The starting design is a nanobody directed at a bacterial VOC domain-containing protein.

Target sequence: MTNRLSPVPEGFHTVTPYLMVPDADRMVGFMEQTFAAEETFRARGSAGGTHVEVRVGDSMVMIGGLPGRDPQPAAIFLYMGGVDDIYGRALAAGATPIEEPEDRHSDGDRRAGFADPFGNSWFVAQRIEDISREELQERYDGRA

Starting nanobody: EVQLVESGGGLVQAGGSLRLSCVASGIDIEDDSMAWYRQPPGNERDWVATIYEDRTAYADSVKGRFTVSRDNAKNTLYLQMNSLEPEDTATYYCWDGKNKIWGQGTLVTVSS

The predicted pose of the binder on its target:
């Protein structure tokens, strides 16, 4: 029998975000309200804090909740549909605006950005125009 | 005691209009992120509209038909609902994002 155990656990990708926050429940609640995220696993962490795993679209996000530990804010970029809806849900869930939803013709994306209550930056975009990498560079050069 | 109290729901024919009110007491909503959610019969609560400072955002299903606003002097959040459709039938809830408080809800029924 060959050992076929993948080094990447099922449901994860090689790169998996790990958010460090003082309050895991609040972080999970924000993600559920904003992204329709789904908590898939929870356990007590190594230092007595909380480990949570939350699915957003096809990706897993890990959350380490430990009261009193200084957070290290993350910046997360998501490709998802419903950018305007996500932005409005984020504000309702306590986020502050970074970028209002806008078509960014230089990228071919509609994008919005907001900061959650823990200081993490979230950028959400959906592809609205499929442009070649060559054309992308040309647009950047021509818009400067 | 801190409360959000919605009113203005009722039965309306498709194409009609309603204005919902959410009066806050025990808190000042002026600087808060305020939102409307709705819960259709047999379904989960779903986001409708948010107002934060002078900014507004709307769910795609209501954009162009609904307008969220507030009157800080009356400590009241409003939802103006125009061109109502049967799919808008739901219990509508007011939400204060800063204080994390729900109202008790007001029922809107849109008949075809």
């Amino acid at each position: 029998m060959t050992n076929r155990l993948s080094p990447v656990p099922e449901g994860f990708h090689t790169v998996t975000p790990y958010l460090m926050v003082p309050d895991a429940d609040r972080m999970v609640g924000f993600m559920e309200q904003t992204f329709a995220a789904e908590e898939t696993f929870r356990a007590r962490g190594s230092a007595g804090g909380t480990h949570v795993e939350v699915r957003v679209g096809d990706s897993m996000v890990m959350i380490g909740g430990l009261p009193g530990r200084d957070p290290q804010p993350a910046a997360i970029f998501l490709y998802m549909g419903g950018v305007d809806d996500i932005y409005g849900r984020a504000l309702a869930a306590g986020a502050t605006p970074i970028e209002e939803p806008e078509d960014r013709h230089s990228d071919g994306d509609r994008r919005a950005g907001f900061a959650d209550p823990f200081g993490n930056s979230w950028f959400v975009a959906q592809r609205i125009e499929d442009i070649s990498r060559e054309e992308l560079q040309e647009r950047y050069d021509g818009r400067a | 005691e801190v409360q959000l109290v919605e009113s203005g729901g009722g039965l309306v024919q498709a194409g009609g209009s309603l204005r919902l009110s959410c009066v806050a007491s025990g808190i000042d909503i002026e600087d808060d992120s305020m939102a409307w959610y709705r819960q259709p019969p047999g379904n989960e609560r779903d986001w409708v509209a948010t107002i934060y400072e002078d900014r507004t955002a709307y769910a795609d299903s209501v954009k162009g038909r609904f307008t969220v606003s507030r009157d800080n002097a009356k400590n009241t959040l409003y939802l103006q609902m125009n061109s109502l459709e049967p799919e808008d039938t739901a219990t509508y809830y007011c939400w204060d994002g800063k204080n994390k408080i729900w109202g008790q809800g007001t029922l809107v029924t849109v008949s075809s």

Numbering is sequential along each chain rather than by an antibody scheme. However plausible they look, all structures and binding effects here are computed, not measured.

The nanobody sits across the target helix running from D85 to A93. Binder A35, Y37, W47, T50 and W95 cover this helix, with S33, T50 and W95 hydrogen-bonding to its backbone. Binder Y52 lies against target P97, while binder D46 and R55 form salt bridges with target R89 and E100, respectively. Each step mutates the parent sequence, meaning the best design so far, and is compared with it.

## Step 1: A57Y

It would seem that A57Y leaves predicted affinity much higher. In CDR2, the alanine only grazes target G88, whereas tyrosine lies against target Y87, L91 and E100 and hydrogen-bonds to E100. The ring probably fills vacant hydrophobic surface, outweighing the loss of binder D46's salt bridge and A35's contact. This variant becomes the parent sequence.

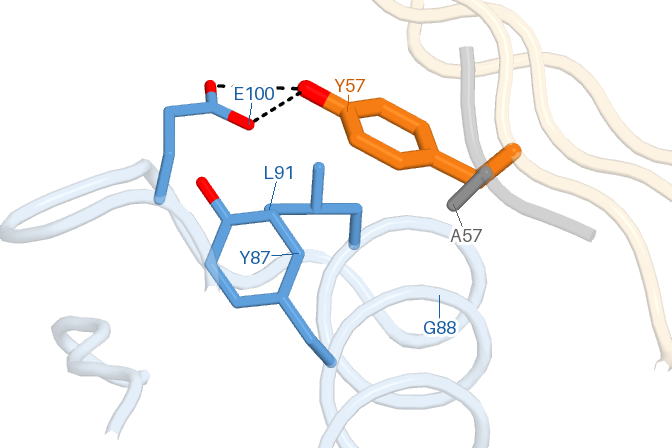
A57Y beside target Y87, G88, L91 and E100, with the old side chain gray, the new one orange and target residues blue. Each close-up shows one of several predicted models, with close polar atoms joined by dashes; some don't hold up in repeat predictions, and the text doesn't count them.

## Step 2: G97M and K100G

Together, G97M and K100G make the binder bind far worse in the prediction. In the parent's CDR3, G97 skims target A92 and G94, and K100 hydrogen-bonds to the backbone of target A93. The variant has no reliable placement. Methionine may crowd the helix end, or glycine may loosen the loop, but the effects cannot be separated. Both are dropped.

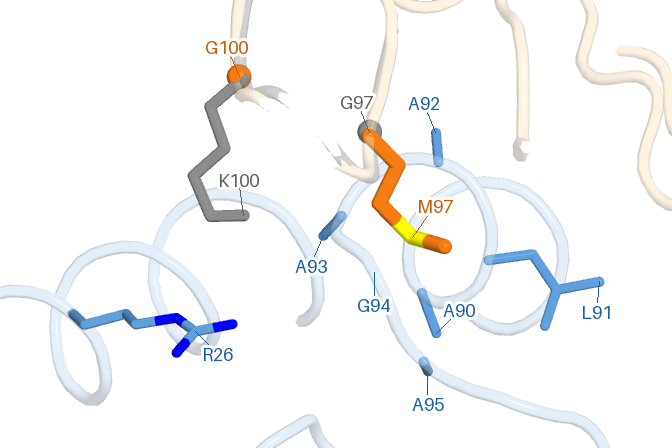
G97M and K100G overlaid on the parent's pose, near target R26 and A90 through A95.

## Step 3: Y57N

Introducing Y57N is expected to lower binding sharply. Tyrosine's contacts with target Y87, L91 and E100 give way to an uncertain binding mode. Asparagine can hydrogen-bond, but is presumably too short and polar to cover this patch. The parent keeps Y57.

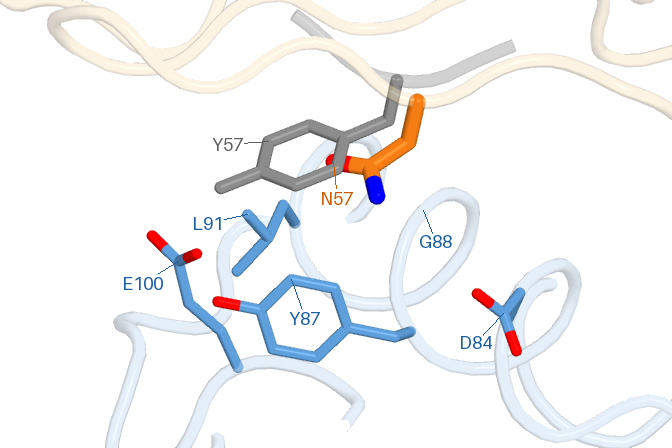
Y57N with target D84, Y87, G88, L91 and E100.

## Step 4: Y57S

The Y57S variant's modelled grip is much looser than before, again without a dependable pose. Serine retains a hydroxyl but lacks the ring that covers target Y87 and L91 and carries that hydroxyl out to E100. A hydroxyl alone appears insufficient, and Y57 stays.

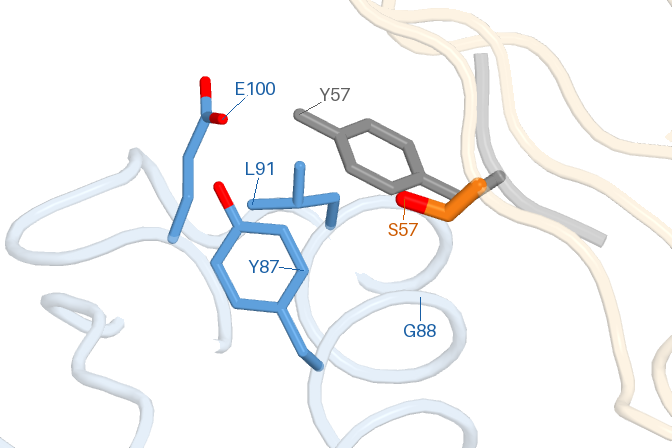
Y57S with target Y87, G88, L91 and E100.

## Step 5: S33R and R55A

It would seem that S33R with R55A leaves predicted affinity far lower. The parent's S33, in CDR1, bonds to the backbone of target L91, while R55, in CDR2, touches target P97 and pairs with E100. The variant finds no convincing position. Added bulk at 33 and lost charge at 55 are both possible causes, and neither mutation is kept.

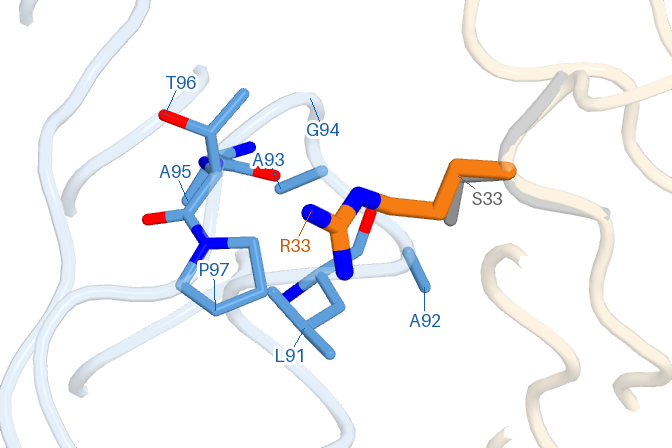
S33R overlaid on the parent's pose, beside target L91 through P97.

## Step 6: K100R

K100R makes the binder bind better, according to the prediction. The CDR3 lysine's hydrogen bond to target A93 is replaced by arginine resting against target R26. The like charges should repel, so the contacts do not fully explain the gain, although flat guanidinium groups can stack. R100 joins the parent sequence.

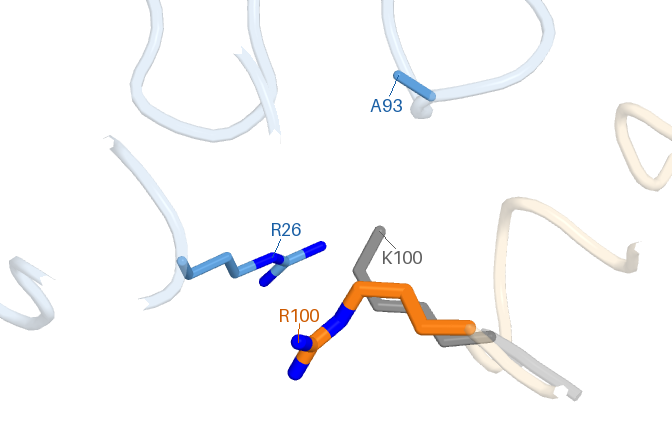
K100R with target R26 and A93.

## Step 7: S33N

Introducing S33N should leave predicted binding about the same. Asparagine keeps serine's hydrogen bond to the target L91 backbone, adds one to the target A95 backbone and nestles against L91. Binder A35 also regains contact with target A92. These additions bring no clear benefit, so the parent is unchanged.

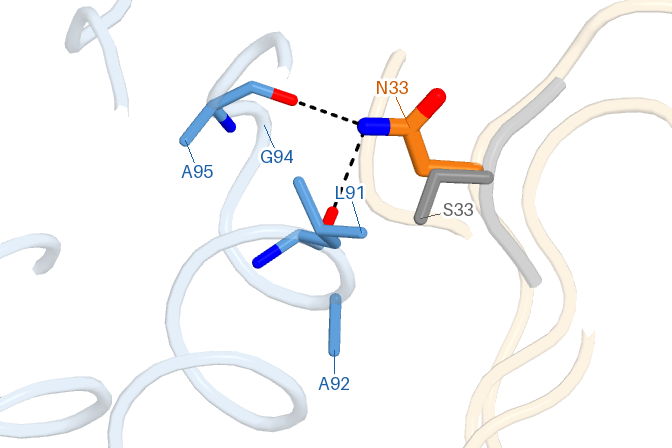
S33N with target L91, A92, G94 and A95.

## Step 8: R55S

The R55S variant's computed grip is far looser than before. Serine cannot replace arginine's salt bridge to target E100, and no trustworthy pose emerges. This single mutation suggests that the charge pair anchors CDR2, and losing it could also account for step 5. R55 is retained.

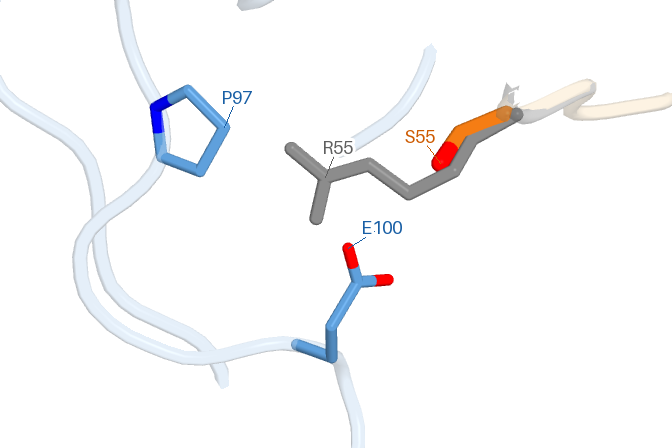
R55S overlaid on the parent's pose, with target P97 and E100.

## Step 9: Y57I

It would seem that Y57I leaves predicted affinity lower. Isoleucine touches target Y87 and G88 but gives up L91 and E100, including the hydrogen bond. The drop is milder than with asparagine or serine, suggesting that hydrophobic bulk does part of tyrosine's job. The mutation is discarded.

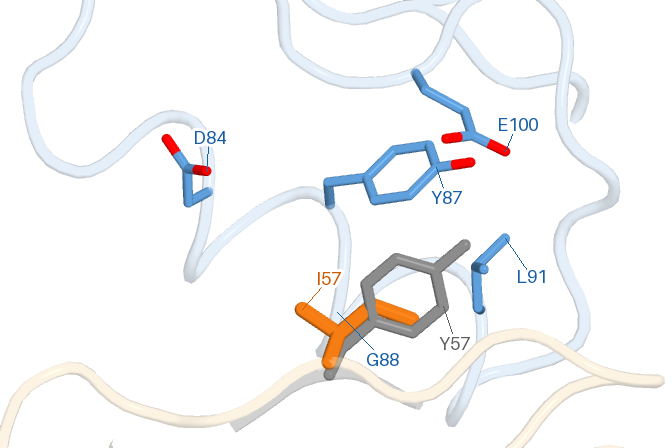
Y57I with target D84, Y87, G88, L91 and E100.

## Step 10: T50W

T50W makes the binder bind much worse in the model. This CDR2 threonine hydrogen-bonds to the backbone of target G88 and fits against L91 and A92. With tryptophan the complex has no settled arrangement, probably because the ring is too large for a spot so close to the helix and removes the hydroxyl. T50 stays.

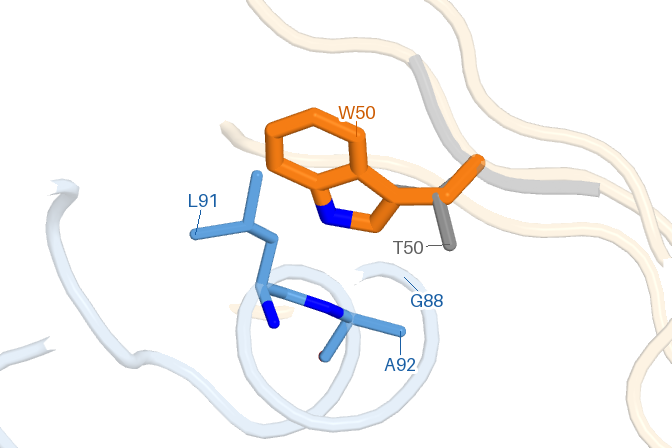
T50W overlaid on the parent's pose, with target G88, L91 and A92.

## Step 11: S33K and A35Q

Introducing S33K and A35Q is predicted to lower binding greatly. In the parent's CDR1, S33 bonds to the target L91 backbone and A35 just brushes target A92. The variant cannot be placed with confidence. Either longer side chain might push the helix away, and both are dropped.

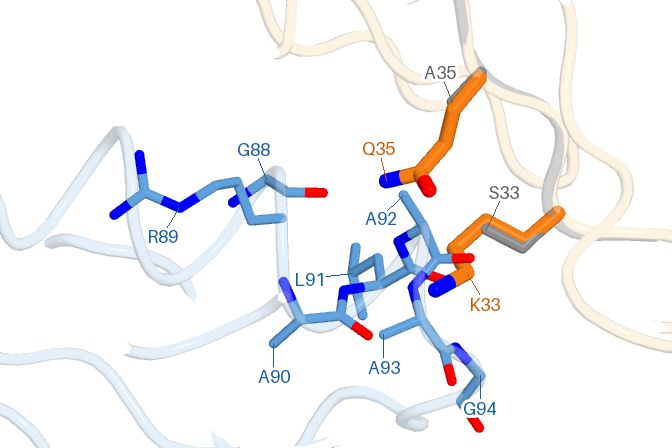
S33K and A35Q overlaid on the parent's pose, along target G88 through G94.

## Step 12: Y57L and R100W

With Y57L and R100W, the modelled grip is scarcely tighter or looser than before. Leucine touches target Y87, G88 and L91 but loses the bond to target E100. Tryptophan removes the like-charge pairing with target R26 and spreads across target R26, G29, F30, Q33 and A93. Binder R55 also gains contact with target P97, and binder G97 makes a backbone hydrogen bond to R26. A gain at one site may offset a loss at the other, but neither mutation is tested alone. The parent stands.

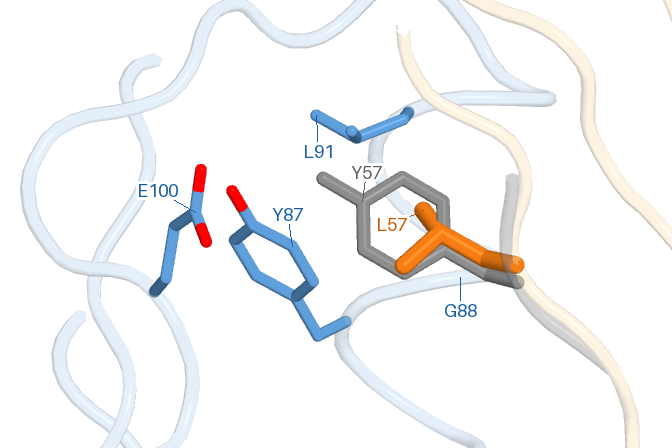
Y57L with target Y87, G88, L91 and E100.

## Step 13: Y57E and Y58D

It would seem that Y57E with Y58D leaves predicted affinity much lower. Glutamate touches target Y87 and G88, loses L91 and E100, and brings its negative charge near target D84. Its CDR2 neighbor at 58 only grazes target D85, before and after. Binder Y37 and W95 lose target Q33, while Y37, D46 and D60 gain contacts with target A92, R89 and D85, respectively. Losing the ring and adding acids beside an acidic surface plausibly outweigh those gains. Neither mutation is kept.

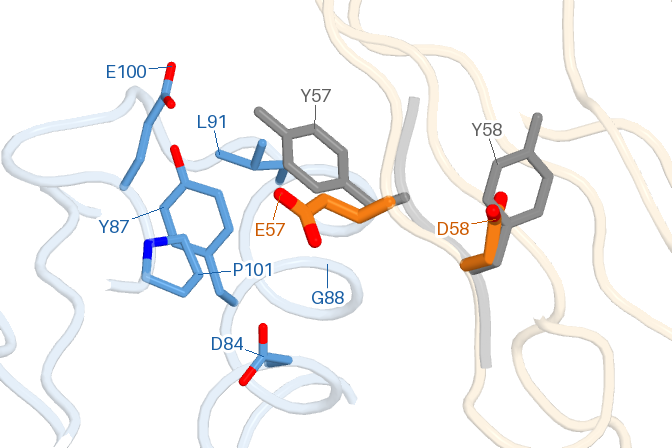
Y57E and Y58D with target D84, Y87, G88, L91, E100 and P101.

## Step 14: W95I

W95I makes little difference to predicted binding. The CDR3 tryptophan lies against target Q33 and A92 and bonds to the A92 backbone. Isoleucine hardly reaches either, while binder A35 picks up contact with A92. The tryptophan thus appears less important than its contacts suggest, though it remains in the parent.

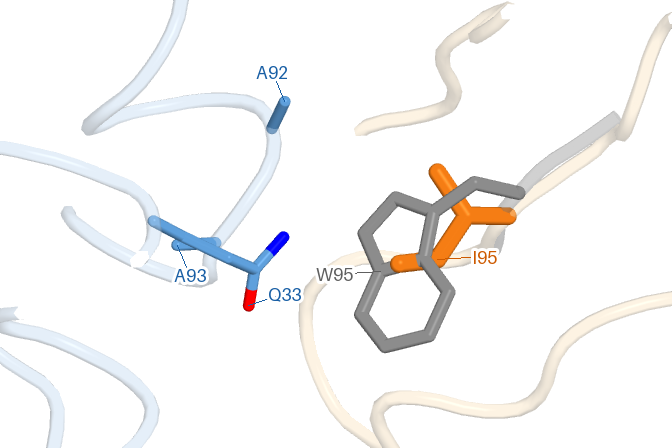
W95I with target Q33, A92 and A93.

## Step 15: S33N and K98N

Introducing S33N and K98N is expected to raise binding. Binder N33 again lies against target L91 and bonds to the backbones of target L91 and A95. In CDR3, K98 has no consistent target contact, and N98 just brushes target R26. Binder A35 and Y37 gain contact with target A92, and binder D60 no longer sits close to the like-charged target D85. Since S33N alone changes little on this parent, K98N appears to make the difference, at least alongside N33, perhaps by removing positive charge near R26. Both are carried forward.

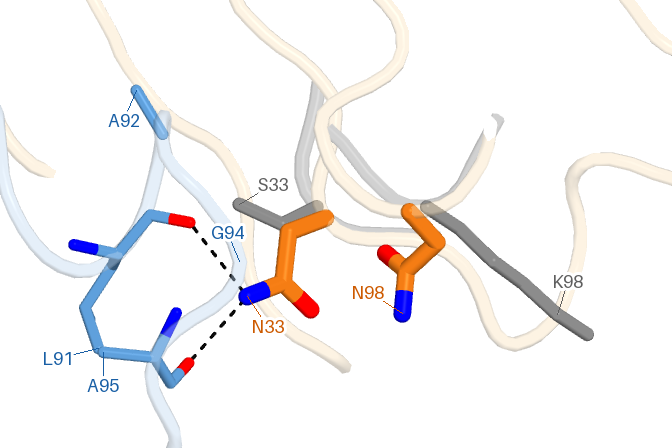
S33N and K98N, with target L91, A92, G94 and A95 drawn.

## The resulting design

The best design overall carries S33N, A57Y, K98N and K100R. It is predicted to bind far better than the start, with a confidently modelled interface.

Final sequence: EVQLVESGGGLVQAGGSLRLSCVASGIDIEDDNMAWYRQPPGNERDWVATIYEDRTYYADSVKGRFTVSRDNAKNTLYLQMNSLEPEDTATYYCWDGNNRIWGQGTLVTVSS

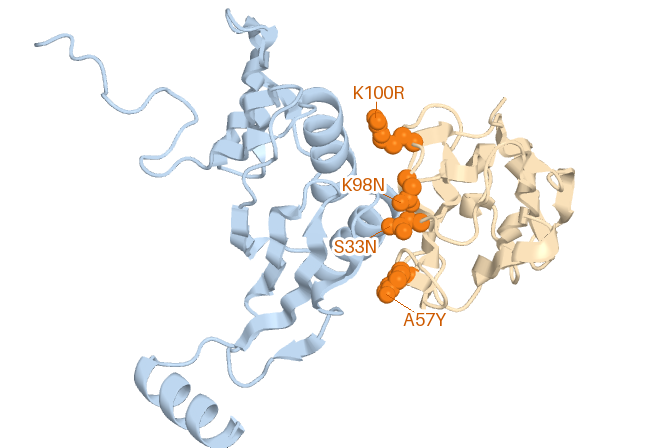
The final complex, with the target pale blue, the binder pale orange and side chains that differ from the start as orange spheres.

## What this target wants

The predictions favor a close fit along the target helix around G88, L91 and A92, anchored by CDR2. Binder 57 does best with tyrosine, covering target Y87 and L91 while bonding to target E100. Binder 55 favors arginine for its salt bridge to that same glutamate, and 50 favors a small threonine that bonds to the helix backbone. Binder Y37, W47 and Y52 supply the surrounding aromatic surface, though they are never varied.

Position 33 accepts serine or asparagine, and 95 tolerates isoleucine. Near target R26, the predictions prefer arginine to lysine at binder 100, and asparagine to lysine at 98 when N33 is present.

They disfavor small or polar replacements at 57, loss of the charge at 55 and a bulky ring at 50. Acids at 57 and 58, long side chains at 33 and 35, and M97 with G100 also fare poorly, although that evidence comes only from paired mutations.